# Fitting an antibody to a patchwork of charges and rings

A surface that mixes charges, aromatic rings and exposed backbone poses an awkward chemical problem. Covering the rings is favorable, but every polar group buried along with them gives up water and needs a new partner. The site here was such a surface, built largely from loops, on immunity protein 22 of a polymorphic toxin system from Gammaproteobacteria.

Target sequence: MNEQKTIPRSVWYGLDGKSYDSIAQELNSEDPLSRKWAAIYAIYKYKFLTNDPFRYYDFINNSKNSRYAIIIFSVPIETLETSDGIDDRDINIENFEELNSEEEINSFLKNNQVNPELFTAPWRCDYPL

Starting antibody Fv: VH: QVQLVQSGAEVKKPGSSVKVSCKASGGSIIAASIHWVRQAPGQGLEWIGRIIPVLDITNYNQKFKGRATITADKSTSTAYMELSSLRSEDTAVYYCARTKYASSGYLAYWGQGTLVTVSS VL: QIQLTQSPSSLSASVGDRVTITCSASSSDEPMYWYQQKPGKAPKAWIYYTDRLQSGVPSRFSGSGSGTDYTLTISSLQPEDFATYYCQQVEGNTFTFGGGTKVEIK

Heavy-chain residues carry the prefix H:, light-chain residues L:, and target residues none. Numbering is sequential along each chain. Each mutant was compared with the reference, the best design up to that point. All structures and outcomes below were computed predictions, untested at the bench.

## The light-chain edge and the heavy-chain CDR3

L:Tyr49Leu replaced a CDR-L2 tyrosine that lay against Arg124, Cys125 and Asp126 and hydrogen-bonded to the Arg124 backbone. When it was introduced, what we saw was tighter predicted binding, and the mutant became the reference. Leucine still touched Arg124 and Asp126, and L:Tyr33 gained a hydrogen bond to the Trp123 backbone, although H:Asp56 lost its salt bridge to Arg55. The smaller side chain may have let its neighbors settle differently in this background.

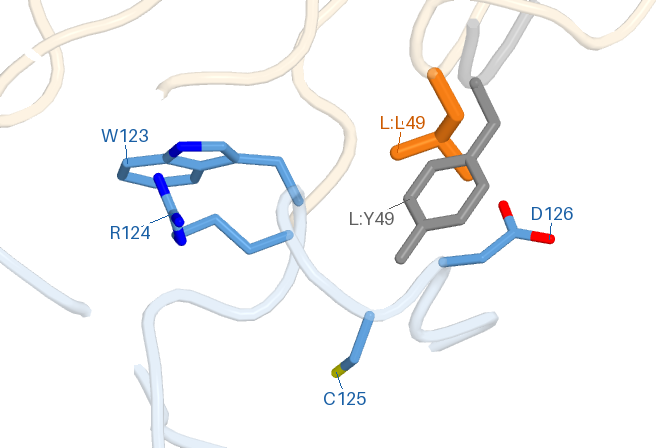
L:Tyr49Leu beside Trp123, Arg124, Cys125 and Asp126, with the old side chain gray, the new one orange and target residues blue. In every panel, a dashed line is a polar contact in that particular model; the description keeps to bonds found in a majority of the models.

H:Tyr101Leu made the same exchange in CDR-H3, where the ring rested on Gly85, Ile86, Pro128 and Leu129. If I had to sum up the prediction in two words, they would be "far worse." The mutant could not be placed on the target with confidence. Leucine probably lacked the reach and flat face needed to span those residues.

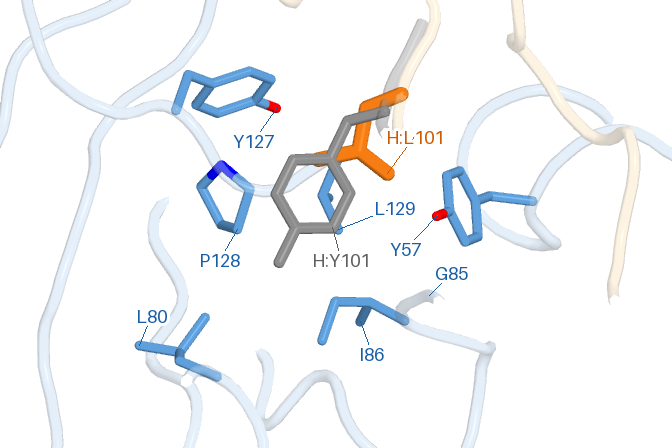
H:Tyr101Leu among target residues including Gly85, Ile86, Pro128 and Leu129.

L:Leu49Val shortened the side chain touching Arg124 and Asp126. As a variant of the reference, it was a weaker predicted binder. Valine kept only the Asp126 contact, suggesting that it was too short, or branched too near the backbone, to fill this spot.

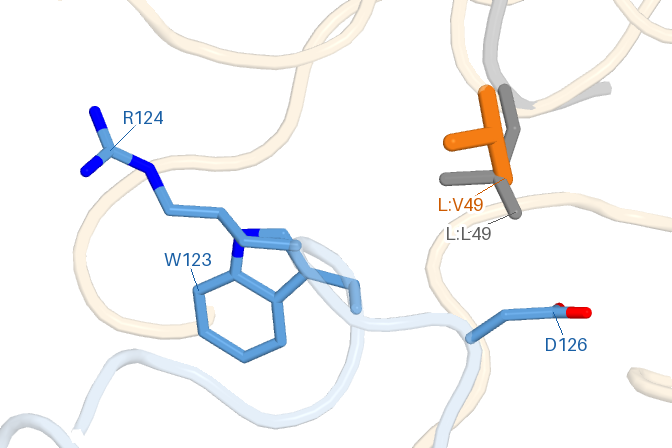
L:Leu49Val near Trp123, Arg124 and Asp126.

L:Asp29Glu lengthened a CDR-L1 acid that only grazed Arg124. In this model, it appeared to leave the antibody no better or worse at binding, and it was not kept. Glutamate was just as marginal a partner for the arginine. A distant new contact between H:Ile30 and Phe54 brought no evident benefit.

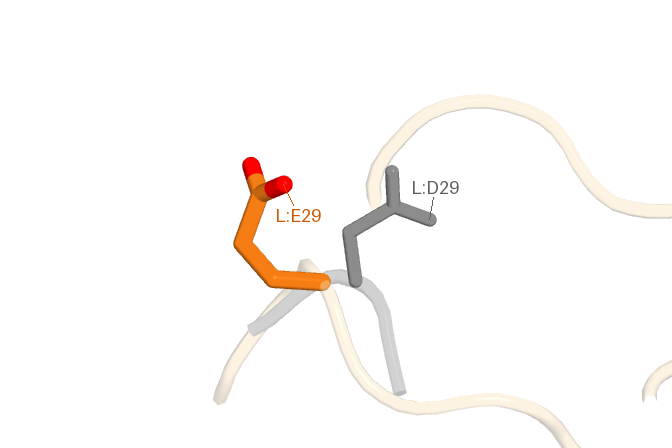
L:Asp29Glu, with no target residue close enough to be drawn.

H:Tyr109Asn altered a CDR-H3 residue that both leaned on Asp84 and hydrogen-bonded to it. Introducing it gave looser predicted binding. Asparagine made no lasting target contact, and the H:Val54 backbone lost a hydrogen bond to Tyr56. An amide can donate a hydrogen bond to a carboxylate, but this one probably fell short.

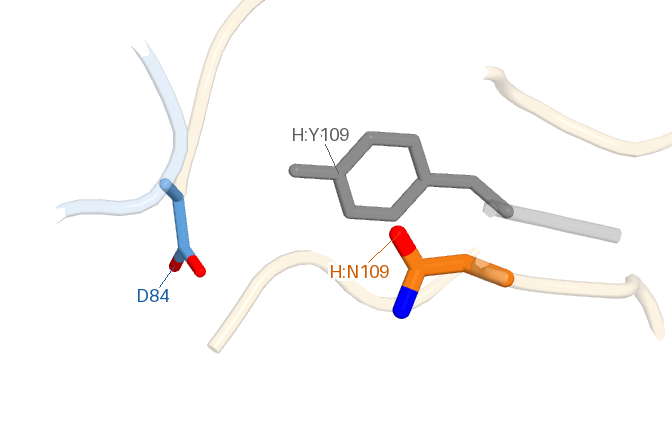
H:Tyr109Asn next to Asp84.

The next mutant paired H:Ala32Gly, at a CDR-H1 position without steady target contact, with L:Leu49Tyr, beside Arg124 and Asp126. In brief, the computed verdict was "much worse." Glycine stayed off the target, while tyrosine recovered its bond to the Arg124 backbone without its former packing. Glycine may have loosened CDR-H1, but it was never tried alone, so neither substitution could take all the blame.

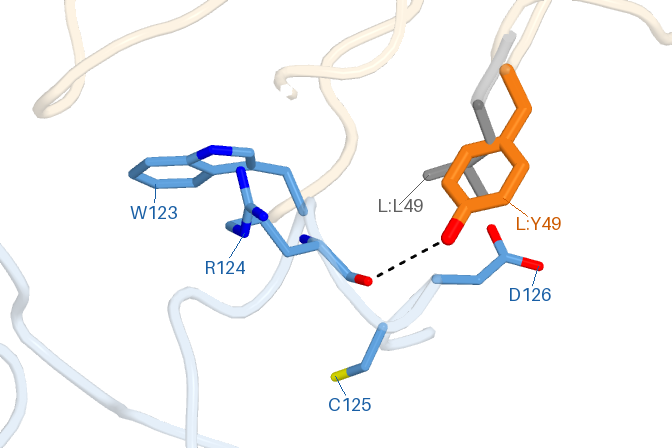
L:Leu49Tyr with Trp123, Arg124, Cys125 and Asp126.

H:Lys100Ser trimmed a CDR-H3 lysine that lightly brushed Leu80, Ser83, Asp84 and Gly85. Against the reference, this variant was predicted to be a far weaker binder, and no reliable binding geometry emerged. Such faint contacts did not explain so large a loss. The lysine's positive charge may have complemented Asp84 and the nearby backbone carbonyls.

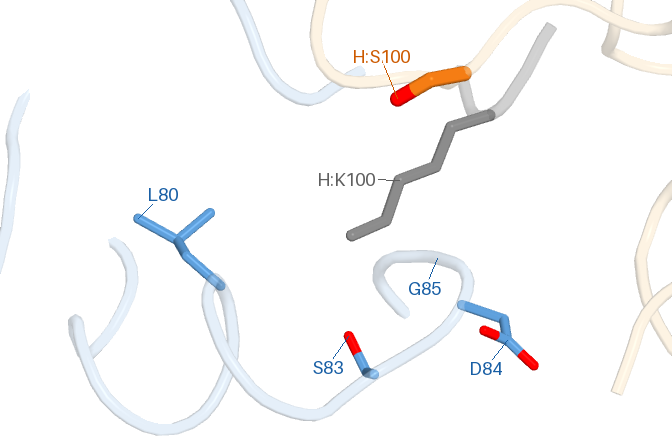
H:Lys100Ser laid onto the earlier design's pose, near Leu80, Ser83, Asp84 and Gly85.

## Around Trp123 and Tyr56

L:Asp29Val and L:Val90Asn came together, changing the acid at the fringe of Arg124 and a CDR-L3 valine resting on Trp123. In the model, the pair appeared to leave the antibody better at binding, and both entered the reference. L:Val29 had no steady target partner, while L:Asn90 stayed against Trp123.

Elsewhere, H:Ile30 met Phe54, H:Val54 traded its hydrogen bond to Tyr56 for packing on Arg55, and H:Leu55 left Asp21. L:Glu30 gave up a hydrogen bond to Trp123 and made one to Arg124 through its own backbone. The benefit may have come from this wider resettling, and neither substitution could be credited alone.

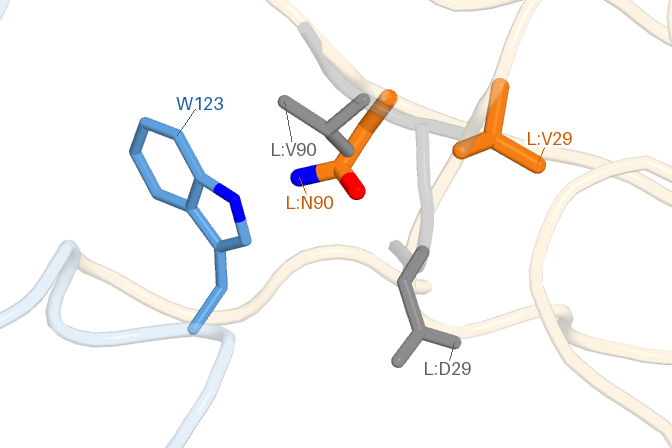
L:Val90Asn and L:Asp29Val, shown with Trp123.

H:Ala31Ser added a hydroxyl to a CDR-H1 residue touching Tyr56. With it in place, we saw tighter modelled binding, and it was carried forward. Serine kept that contact without forming a hydrogen bond to the target. H:Ile57 now packed against Asp21 and Tyr46, while H:Val2 lost a backbone hydrogen bond to Asp84, so the gain was plausibly indirect.

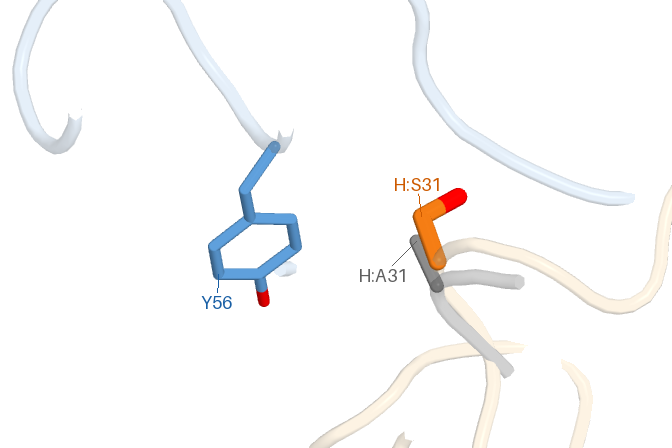
H:Ala31Ser beside Tyr56.

L:Leu49Tyr was then tried alone, at a point when the leucine packed only against Asp126. In a word, the prediction was "neutral," so leucine stayed. Tyrosine touched Arg124 and Asp126 and bonded to the Arg124 backbone. L:Glu30 swapped its backbone bond to Arg124 for packing and a salt bridge, L:Glu91 bonded to Trp123, and L:Pro31 lost contact with Arg124. These changes apparently balanced out, suggesting that leucine's earlier advantage depended on the surrounding sequence.

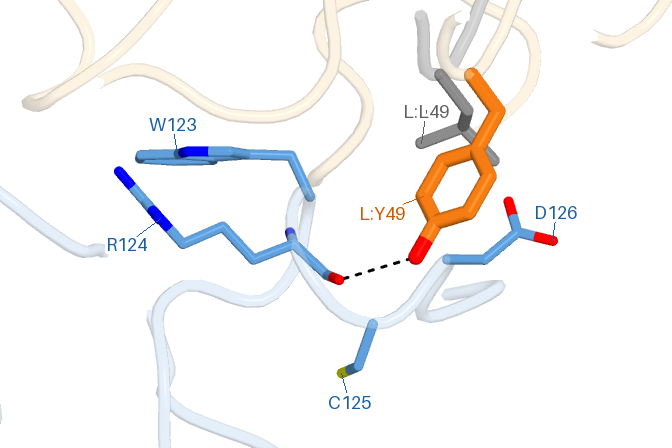
L:Leu49Tyr alongside Trp123, Arg124, Cys125 and Asp126.

## Between Asp21 and the target's C-terminus

H:Ser103Met replaced a CDR-H3 serine that touched Pro122 and hydrogen-bonded to the backbones of Tyr127 and Leu129. As a variant of the reference, it was predicted to bind about equally well and was not adopted. Methionine lost the hydroxyl's bonds, kept a backbone-to-backbone bond with Leu129, and lay against Asp21, Pro122, Tyr127 and Leu129. Broader packing seemed to compensate for the missing polar contacts.

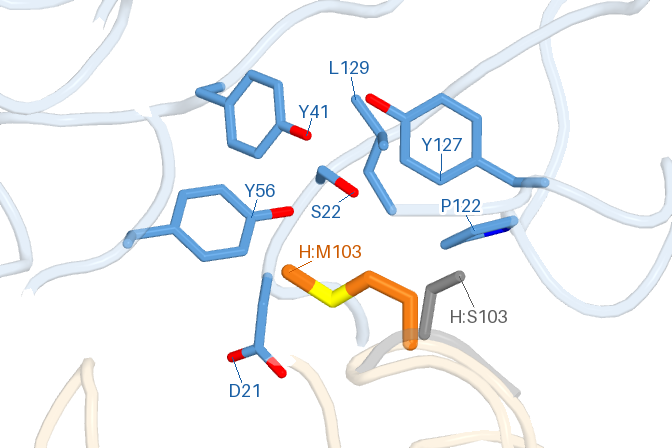
H:Ser103Met among target residues including Asp21, Pro122, Tyr127 and Leu129.

Next door, H:Ala102Trp put a large ring where alanine had scarcely reached Tyr56 and Leu129. In this model, it appeared to leave the antibody far worse at binding. Tryptophan packed against Asp21, Tyr56 and Leu129 and even hydrogen-bonded to Tyr56. However, H:Arg50 lost its salt bridge to Asp21, and H:Ile57 came away from Asp21 and Tyr46. The ring probably displaced interactions worth more than its own.

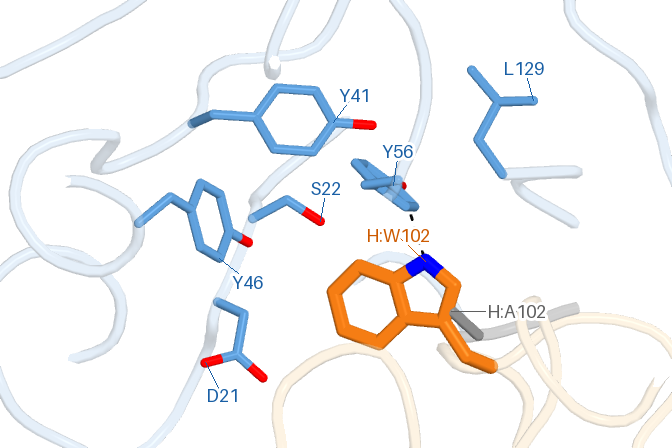
H:Ala102Trp among target residues including Asp21, Tyr46, Tyr56 and Leu129.

## Ring contacts at Trp123, Pro128 and Phe54

L:Asn90Ile exchanged the amide lying on Trp123 for a branched hydrocarbon. Once it was introduced, we saw tighter predicted binding, and the mutant became the reference. Isoleucine kept the packing, and its backbone gained a hydrogen bond to Trp123. L:Tyr33 bonded to the Trp123 backbone, and L:Asn93 to the backbones of Lys18 and Ser19. Larger than valine and less polar than asparagine, isoleucine may have seated the loop better against the indole.

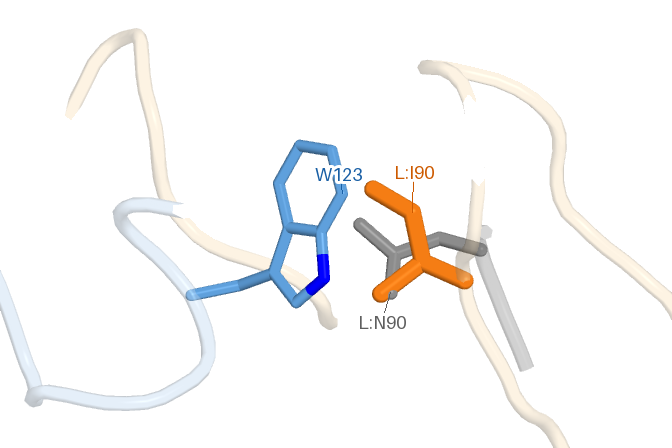
L:Asn90Ile against Trp123.

H:Tyr101Phe removed just the hydroxyl from the ring spanning Gly85, Ile86, Pro128 and Leu129. My one-word summary of the prediction would be "worse." Phenylalanine held the first three but lost Leu129. Contacts also disappeared between H:Ser103 and Tyr127, H:Ile57 and Tyr46, and the backbones of L:Asn93 and Ser19. Although the hydroxyl had shown no hydrogen bond to the target, it seemed to help position the loop.

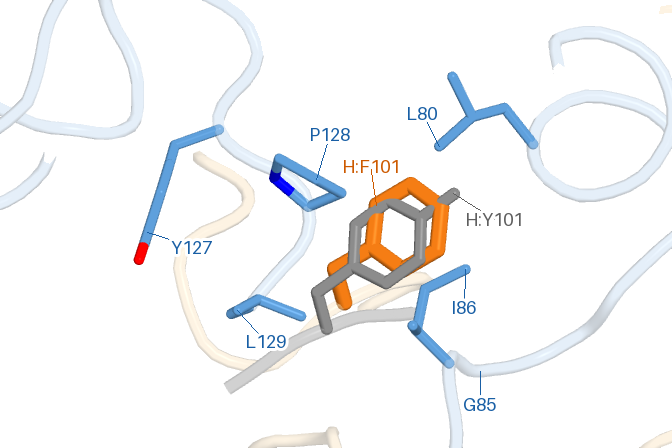
H:Tyr101Phe near Gly85, Ile86, Tyr127, Pro128 and Leu129.

H:Ile30Thr put a smaller, more polar residue where CDR-H1 rested on Phe54. This variant was an equally effective binder by prediction, leaving the reference unchanged. Threonine left Phe54 and only skimmed Tyr56, while H:Ser31 lost its contact with Tyr56 and L:Asn93 its bond to Asp21. A new hydrogen bond from the framework residue H:Lys74 to the Phe54 backbone may have offset those losses.

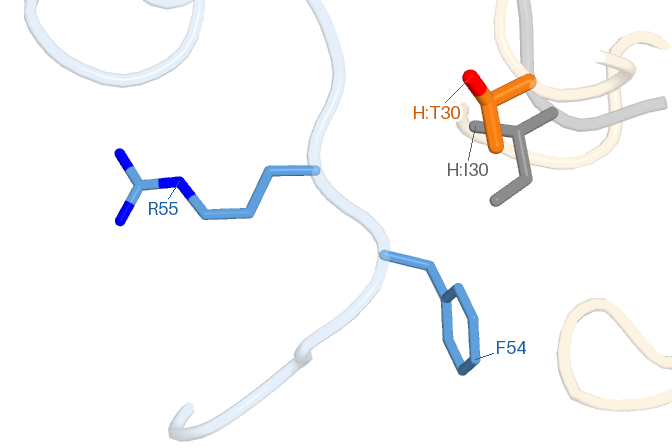
H:Ile30Thr near Phe54 and Arg55.

## The interface as a whole

The best design carried H:Ala31Ser, L:Asp29Val, L:Tyr49Leu and L:Val90Ile. It was predicted to bind far better than the start, with a confidently modelled interface.

Its sequence: VH: QVQLVQSGAEVKKPGSSVKVSCKASGGSIISASIHWVRQAPGQGLEWIGRIIPVLDITNYNQKFKGRATITADKSTSTAYMELSSLRSEDTAVYYCARTKYASSGYLAYWGQGTLVTVSS VL: QIQLTQSPSSLSASVGDRVTITCSASSSVEPMYWYQQKPGKAPKAWIYLTDRLQSGVPSRFSGSGSGTDYTLTISSLQPEDFATYYCQQIEGNTFTFGGGTKVEIK

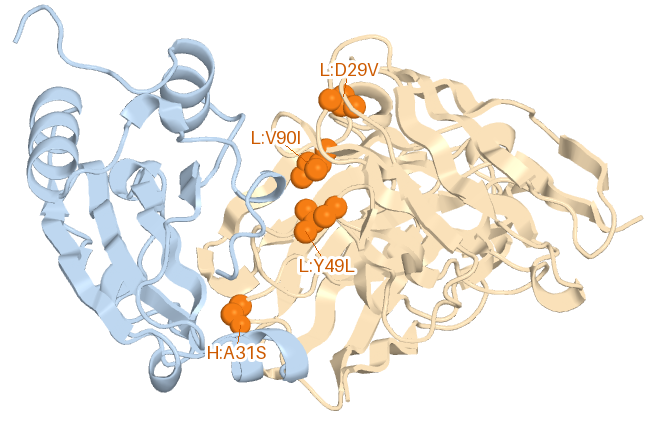
The whole final complex, with the target pale blue, the antibody pale orange and side chains that differ from the start as orange spheres.

The predictions favored an interface anchored by CDR-H3. That meant tyrosine at H:101, whose ring and hydroxyl both seemed to matter, lysine at H:100 near the Leu80 backbone, and tyrosine at H:109 to reach Asp84. On the light chain, they favored isoleucine at L:90 against Trp123 and leucine at L:49 beside Asp126, although tyrosine matched leucine in a later background. Serine was preferred to alanine at H:31, next to Tyr56.

There was more freedom at H:103, which accepted serine or methionine, at H:30, which accepted isoleucine or threonine, and at the peripheral L:29. The predictions argued against shortening the CDR-H3 anchors, shrinking L:49 to valine and, less certainly, placing glycine at H:32. They also favored keeping H:102 small, leaving room for H:Arg50 and H:Ile57 to reach Asp21.